The target was a virion structural protein, or possibly a single domain of it. Its binding site combined a helical surface, neighbouring strands with backbone available for hydrogen bonding, and a loop carrying a phenylalanine.

Target sequence: MSNRAQCQYLRIFDSSTTYVRWQTYYVNQTITLDGASWSYMPFSASGITESGASGGKSVSLTVPATNSVVEAFNLALSYGRFCELKIYEFDSRLDNTAPQAGQTLIASYTAEVIDVSGTFTRLDVELGSSLSPVGAQVPPRKFTTYQIGSPLRI

Starting design, a minibinder of 78 residues: PRYIKFNVPLDELREGIRREYGAKSQELKDLGIDVVDAYERGESREELRRMARKIYEIVRGKPHLMLIFYILLSLANN

The two are predicted to dock like this:
């Protein structure tokens, strides 16, 4: 019988706009975190806890295939949008009607929406990098706009 | 490709079309079933997309009908 609870926060965004903000714990409520409103969406994520980071594995989401969710991910695929996923842990015995000041960020992951598949009821979303092994795609002079000796270019 | 890939058994898709599109009109139901039939016959992606456009013009702006449209469109993009 654990009194630890988690809320996962997912947003879909690009460089100029955040299009959706969803959270998994406060059922049928809109809550405020960091000055932004987050709507209830019973999604789940996998793959992030295993690596602690997005090392060599993609993160996947399962989301209800409501009409608005399907449209959001259709546009995200079309425009190459990103997801940011944050997971907070907190004590469910304390006041749990809003995000607790003492909650702990236990995971954070940001990546592009690279694939979406679904059924009538569920979408399965893959997050990661759309770049294949870059050296195999074009001659070695294929670069992002940021190309310095950064060791984090993977 | 950059489209949602729906994995829906075609019998379930047909039943959804009969129920949801049929509630709108016989014409819309028939258009939806025609796409599934064309897909099973192996019609080209271009032809499936052309048929889906006819459906889009009827269902655009009606969220409750758009899910089936996206599923039908995914047949054209496979």

All structures and outcomes described here were predicted by computation, and none was checked by experiment.

In the starting design, a short binder strand paired with the target backbone, Lys5 hydrogen bonding to target Val116 and Gly118, and Asn7 to Gly118. Lys5 also formed a salt bridge with target Asp115. Binder Ile4 and Phe6 covered a largely nonpolar patch that included target Val70 and Leu123, while binder Val8, Leu67 and Ile71 gathered around target Phe120. Binder Tyr70 rested on target Val70, and binder Arg2 reached target Leu77 and Glu112. Each mutant was made from, and compared with, the best design at that point, called the parent.

For L67E, the predicted outcome was a loss of affinity. In the parent, Leu67 in the binder's fourth helix lay against target Phe120, whereas the glutamate only grazed that ring and target Ala65, Asn67 and Val70. Replacing a hydrophobic contact with a carboxylate beside nonpolar side chains probably cost more than the new contacts elsewhere returned. Leu67 was retained.

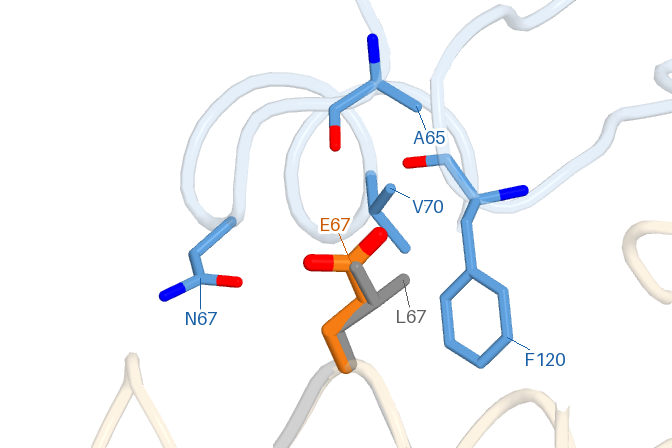
L67E near target Ala65, Asn67, Val70 and Phe120, with the old binder laid onto the new pose, the old side chain in gray, the new one in orange and target residues in blue. Each close-up shows one of several predicted models, with close polar atoms joined by dashes; the description keeps to bonds found in a majority of the models.

Together, N7S and E12Y rendered the binder less sticky toward the target in the prediction. Ser7 kept the strand's bond to target Gly118, as expected of an interaction made by the backbone. In the first helix, Tyr12 leaned on target Phe120, which Glu12 had hardly reached. The binder also shifted, gaining some packing but losing the salt bridge from its Arg2 to target Glu112. The loss could not be assigned to either substitution, and both were dropped.

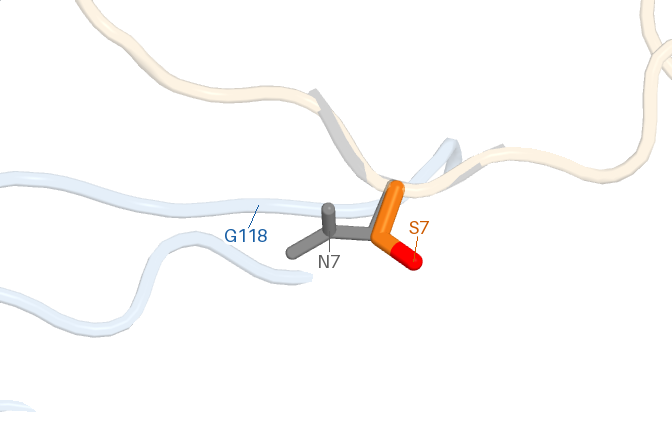
N7S beside target Gly118, with the old binder laid onto the new pose.

Compared with the parent, Y70F produced equivalent predicted binding. Either ring at this position in the fourth helix sat against target Val70, suggesting that the hydroxyl contributed little in this parent. The tyrosine stayed.

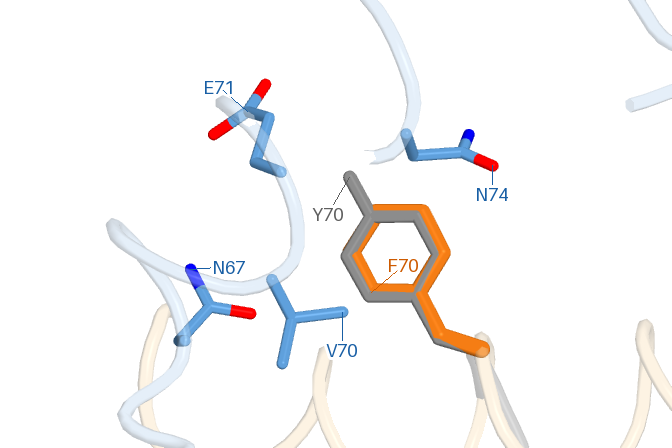
Y70F with target Asn67, Val70, Glu71 and Asn74.

The computed verdict on G16R was improved binding. Gly16, in the first helix, had made no lasting contact with the target, but the arginine lay against target Phe120. The pose moved so that binder Glu12 and Leu13 also met that ring, although binder Arg2 lost its hydrogen bond to the backbone of target Leu77. Arginine's long chain and flat, charged tip suit an aromatic partner, and replacing glycine tends to steady a helix, so either effect may have helped. This mutant became the parent.

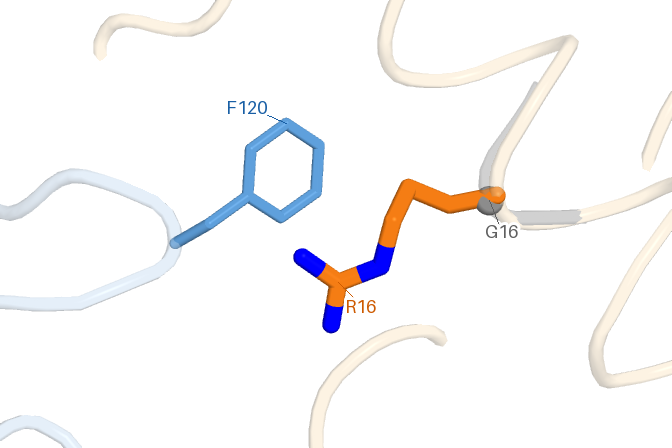
G16R beside target Phe120, with the old binder superimposed on the new pose.

For E57L, the prediction was essentially no change in affinity. The pose shifted, but neither glutamate nor leucine at this position in the third helix held a contact with the target. The added hydrophobic surface apparently had no partner, and it was not kept.

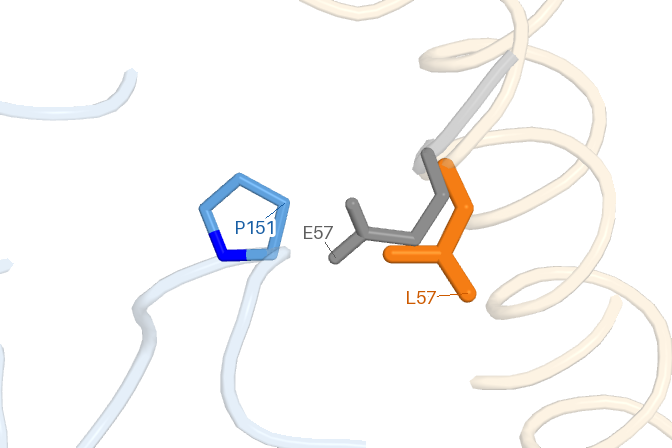
E57L with target Pro151.

The pair P63I and H64Q made the modelled binder stickier toward the target. In the fourth helix, Pro63 had formed a backbone hydrogen bond to target Asn67, whereas Ile63 nestled against Asn67 and Ser68. Gln64, like the histidine before it, only brushed Asn67. Farther along, binder Tyr70 gained packing and a hydrogen bond with target Glu71. A closer fit against the target's helical surface was a plausible cause, though neither substitution was tested alone. Both were carried forward alongside G16R.

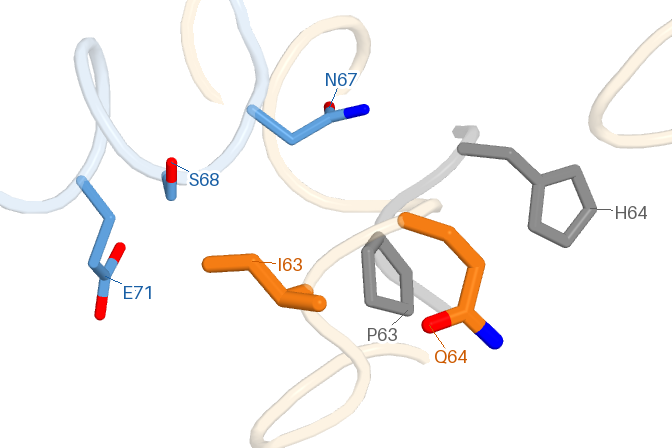
P63I and H64Q with target Asn67, Ser68 and Glu71.

Set against this new parent, E12W gave looser predicted binding. Both glutamate and tryptophan touched target Phe120 from the first helix, so the contacts did not explain the difference. The earlier mutant containing E12Y had also fared worse, which hinted that a bulky ring was a poor fit here, although that mutant carried a second substitution. Glu12 was retained.

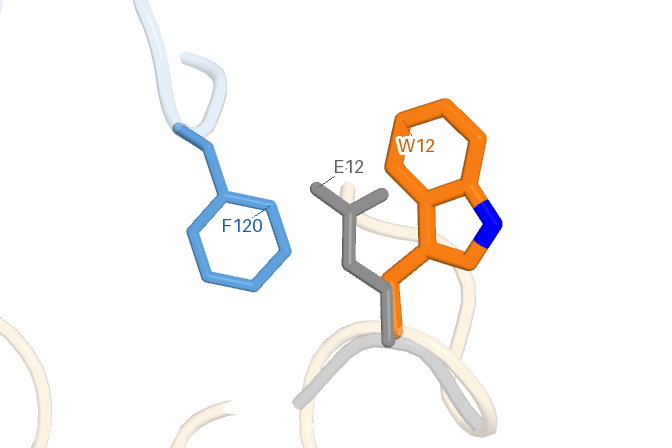
E12W beside target Phe120.

The verdict on Y3I was that predicted binding stayed about the same. Tyr3, in the binder's opening loop, had only skimmed target Leu77 and Val116, and isoleucine was similarly peripheral to those residues and Asn74. The pose shifted and binder Ile4 picked up target Phe73 and Leu123, with no evident benefit. The parent was left as it was.

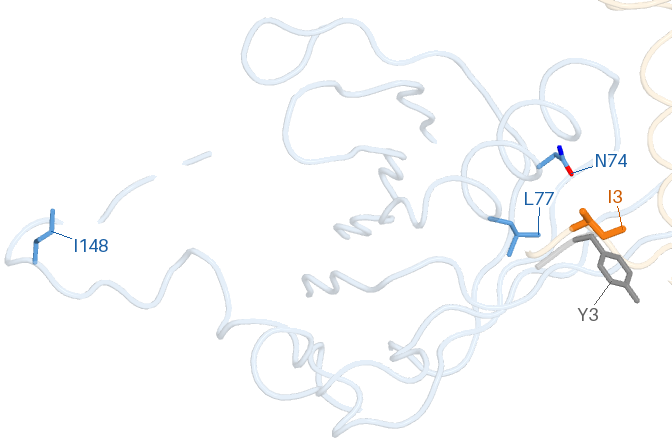
Y3I with target Asn74, Leu77 and Ile148.

V8I came with a predicted loss of affinity. In the loop just after the binder's strand, isoleucine met target Thr119 and Phe120 as valine had. However, binder Phe6 lost touch with target Val70, and binder Tyr70 lost its hydrogen bond to target Glu71. The space may already have been filled by valine, so that one more carbon disturbed the neighbouring packing. Val8 stayed.

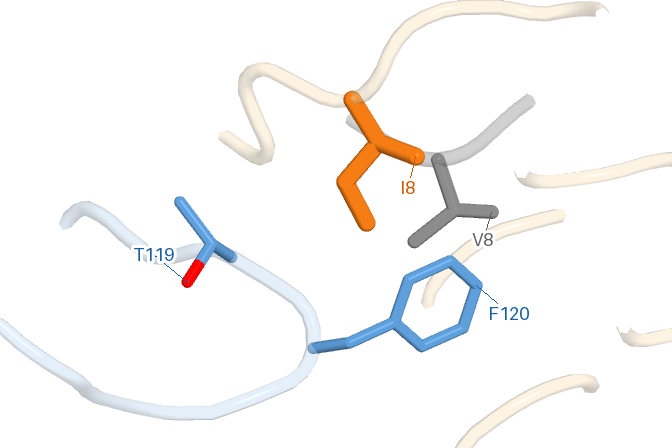
V8I with target Thr119 and Phe120.

L73N left the binder no more or less sticky toward the target in the model. Neither residue at this position in the fourth helix engaged the target consistently, which probably explained why a polar side chain was tolerated. A backbone hydrogen bond from binder Leu67 to target Asn67 disappeared at no clear cost. The substitution was not adopted.

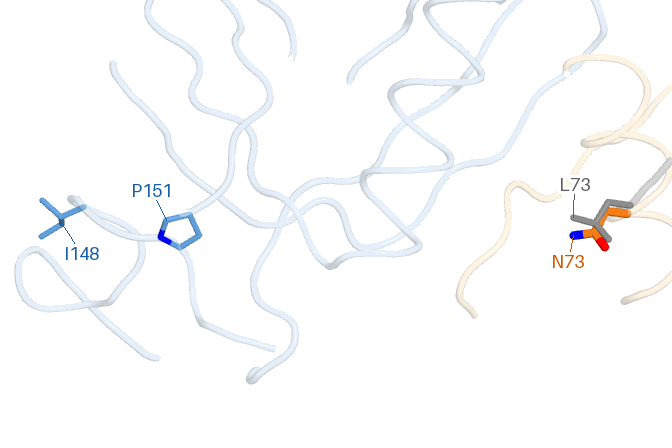
L73N with target Ile148 and Pro151.

Relative to the parent, P1G produced comparable computed binding. The binder's first residue had no stable hold on the target as either rigid proline or flexible glycine. The hydrogen bond between binder Tyr70 and target Glu71 was lost here too, suggesting that its loss alone did not account for the V8I result. Pro1 was kept.

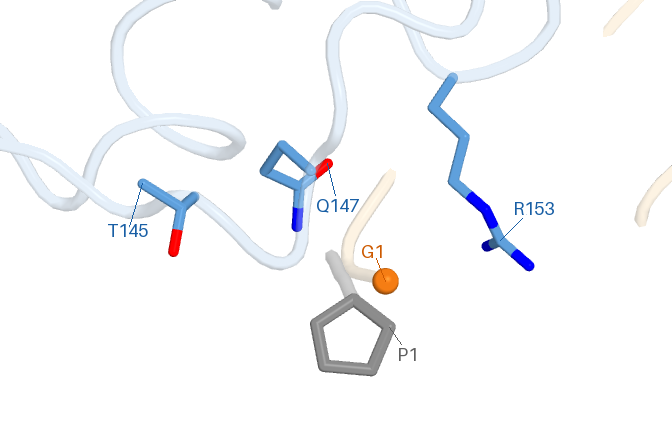
P1G with target Thr145, Gln147 and Arg153.

For Y3L combined with L13M, the predicted verdict was reduced binding. Leu3 stayed at the fringe of the site, much like tyrosine, and Met13 in the first helix took over leucine's contact with target Phe120. The pose moved, with binder Ile4 gaining target Leu123 and binder Tyr70 losing its bond to target Glu71. The tolerance of Y3I cast some suspicion on the more flexible methionine, but neither substitution was isolated and the contacts gave no clear answer. Both were discarded.

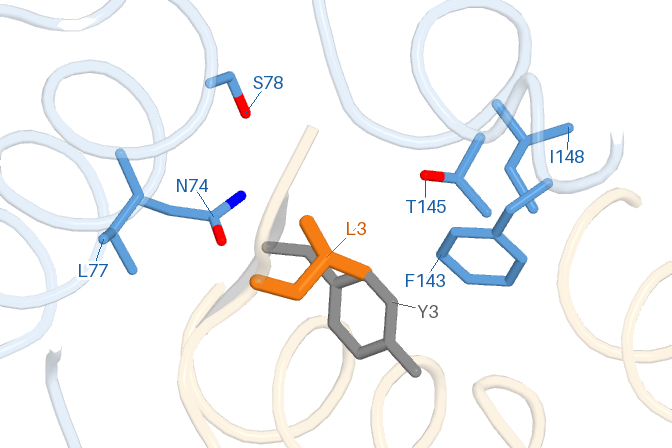
Y3L with target Asn74, Leu77, Ser78, Phe143, Thr145 and Ile148.

For I4Y, the predicted outcome was a large loss of affinity. Ile4, just ahead of the binder's strand, had fitted between helical Val70 and Asn74 and strand residues Val116 and Ser117 of the target. With tyrosine, the binder could not be placed reliably, so there were no new contacts to interpret. A long, rigid ring with a polar tip was probably too much for a recess that suited a compact aliphatic group. Ile4 was retained.

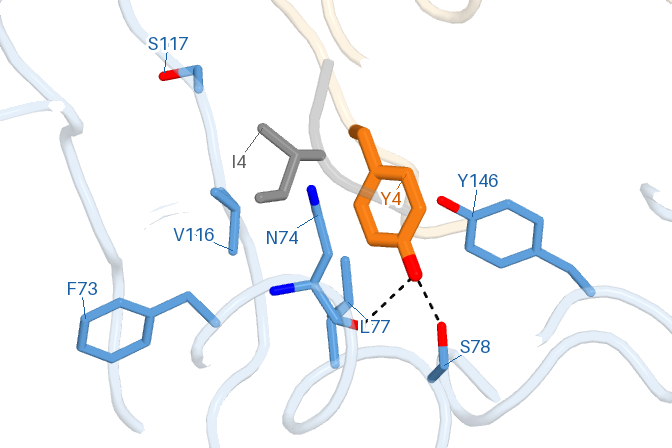
I4Y with target Phe73, Asn74, Leu77, Ser78, Val116, Ser117 and Tyr146.

With F69Y, the binder was predicted to be about as sticky as before. Phe69 in the fourth helix had rested on target Pro151, and tyrosine did not sustain that contact. This interaction outside the main site therefore seemed to matter little. The parent remained in place.

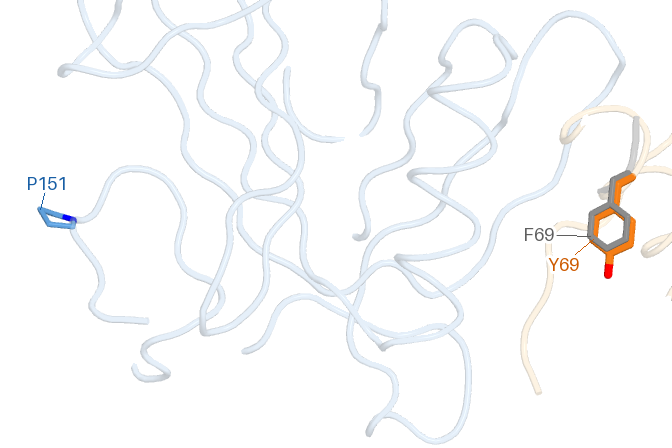
F69Y beside target Pro151.

E57D, compared with the parent, gave equivalent modelled binding. The shorter acid made no persistent target contact from the third helix, just as glutamate and leucine had made none. Elsewhere, binder Ile4 gained target Leu123, while binder Lys5 left target Ser117 and the bond from binder Tyr70 to target Glu71 lapsed, with no apparent net effect. Glu57 stayed.

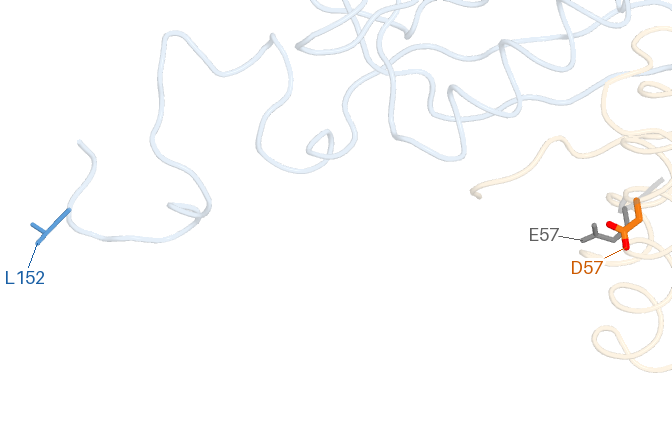
E57D with target Leu152.

The verdict on M66K was improved predicted binding. Met66, in the fourth helix, had made only glancing contact with target Asn67 and Glu71. Lysine lay along Glu71, formed a salt bridge with it, and made a backbone hydrogen bond to Asn67. The gain plausibly came from keeping a long, flexible side chain while adding a positive charge within reach of the target's carboxylate. The substitution was kept.

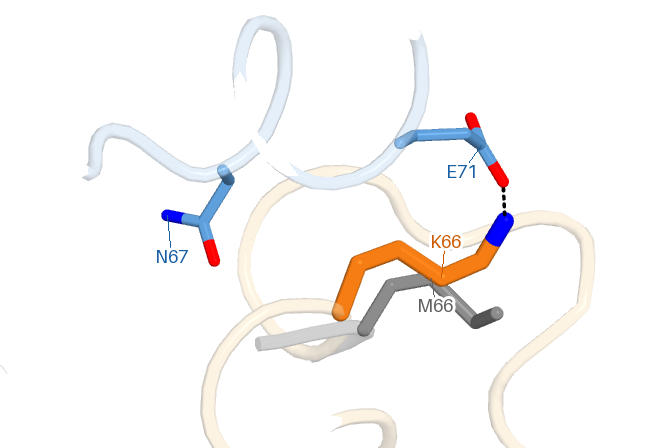
M66K with target Asn67 and Glu71.

The best design overall carried G16R, P63I, H64Q and M66K. It was predicted to bind far better than the starting design, and its interface was modelled with confidence.

Final sequence: PRYIKFNVPLDELRERIRREYGAKSQELKDLGIDVVDAYERGESREELRRMARKIYEIVRGKIQLKLIFYILLSLANN

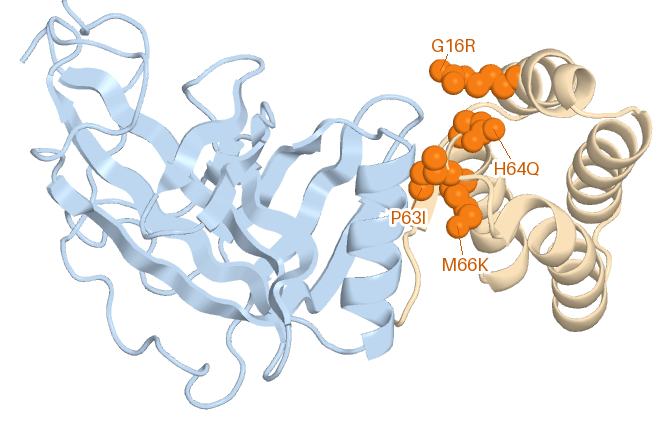
The whole final complex, with the target in pale blue, the binder in pale orange and the side chains changed by G16R, P63I, H64Q and M66K as orange spheres.

Taken together, the predictions favored a binder that held three parts of the site. Along the target's strand, binder positions 5 and 7 supplied backbone hydrogen bonds to Val116 and Gly118, with Lys5 pairing with target Asp115. Beside them, a branched aliphatic Ile4 and an aromatic Phe6 covered the surface between the target's strand and helix. Around target Phe120, the favored arrangement was a rim of modest hydrophobic side chains, binder Val8, Leu13 and Ile71, completed by Glu12 and the long Arg16. Against the target's helix, it was nonpolar Ile63 near target Asn67 and Ser68 (tested only together with Gln64), binder Leu67 and a ring at position 70 over target Val70, and a positive charge at binder position 66 facing target Glu71.

The predictions disfavored tyrosine at binder position 4 most of all, and also an acid at 67, tryptophan at 12 and even the small step from valine to isoleucine at 8. Single substitutions at the peripheral positions 1, 3, 57, 69 and 73 made little difference. In general, they favored giving poorly engaged positions beside the site a side chain that complemented a nearby target residue, and avoiding extra bulk where the fit already appeared close.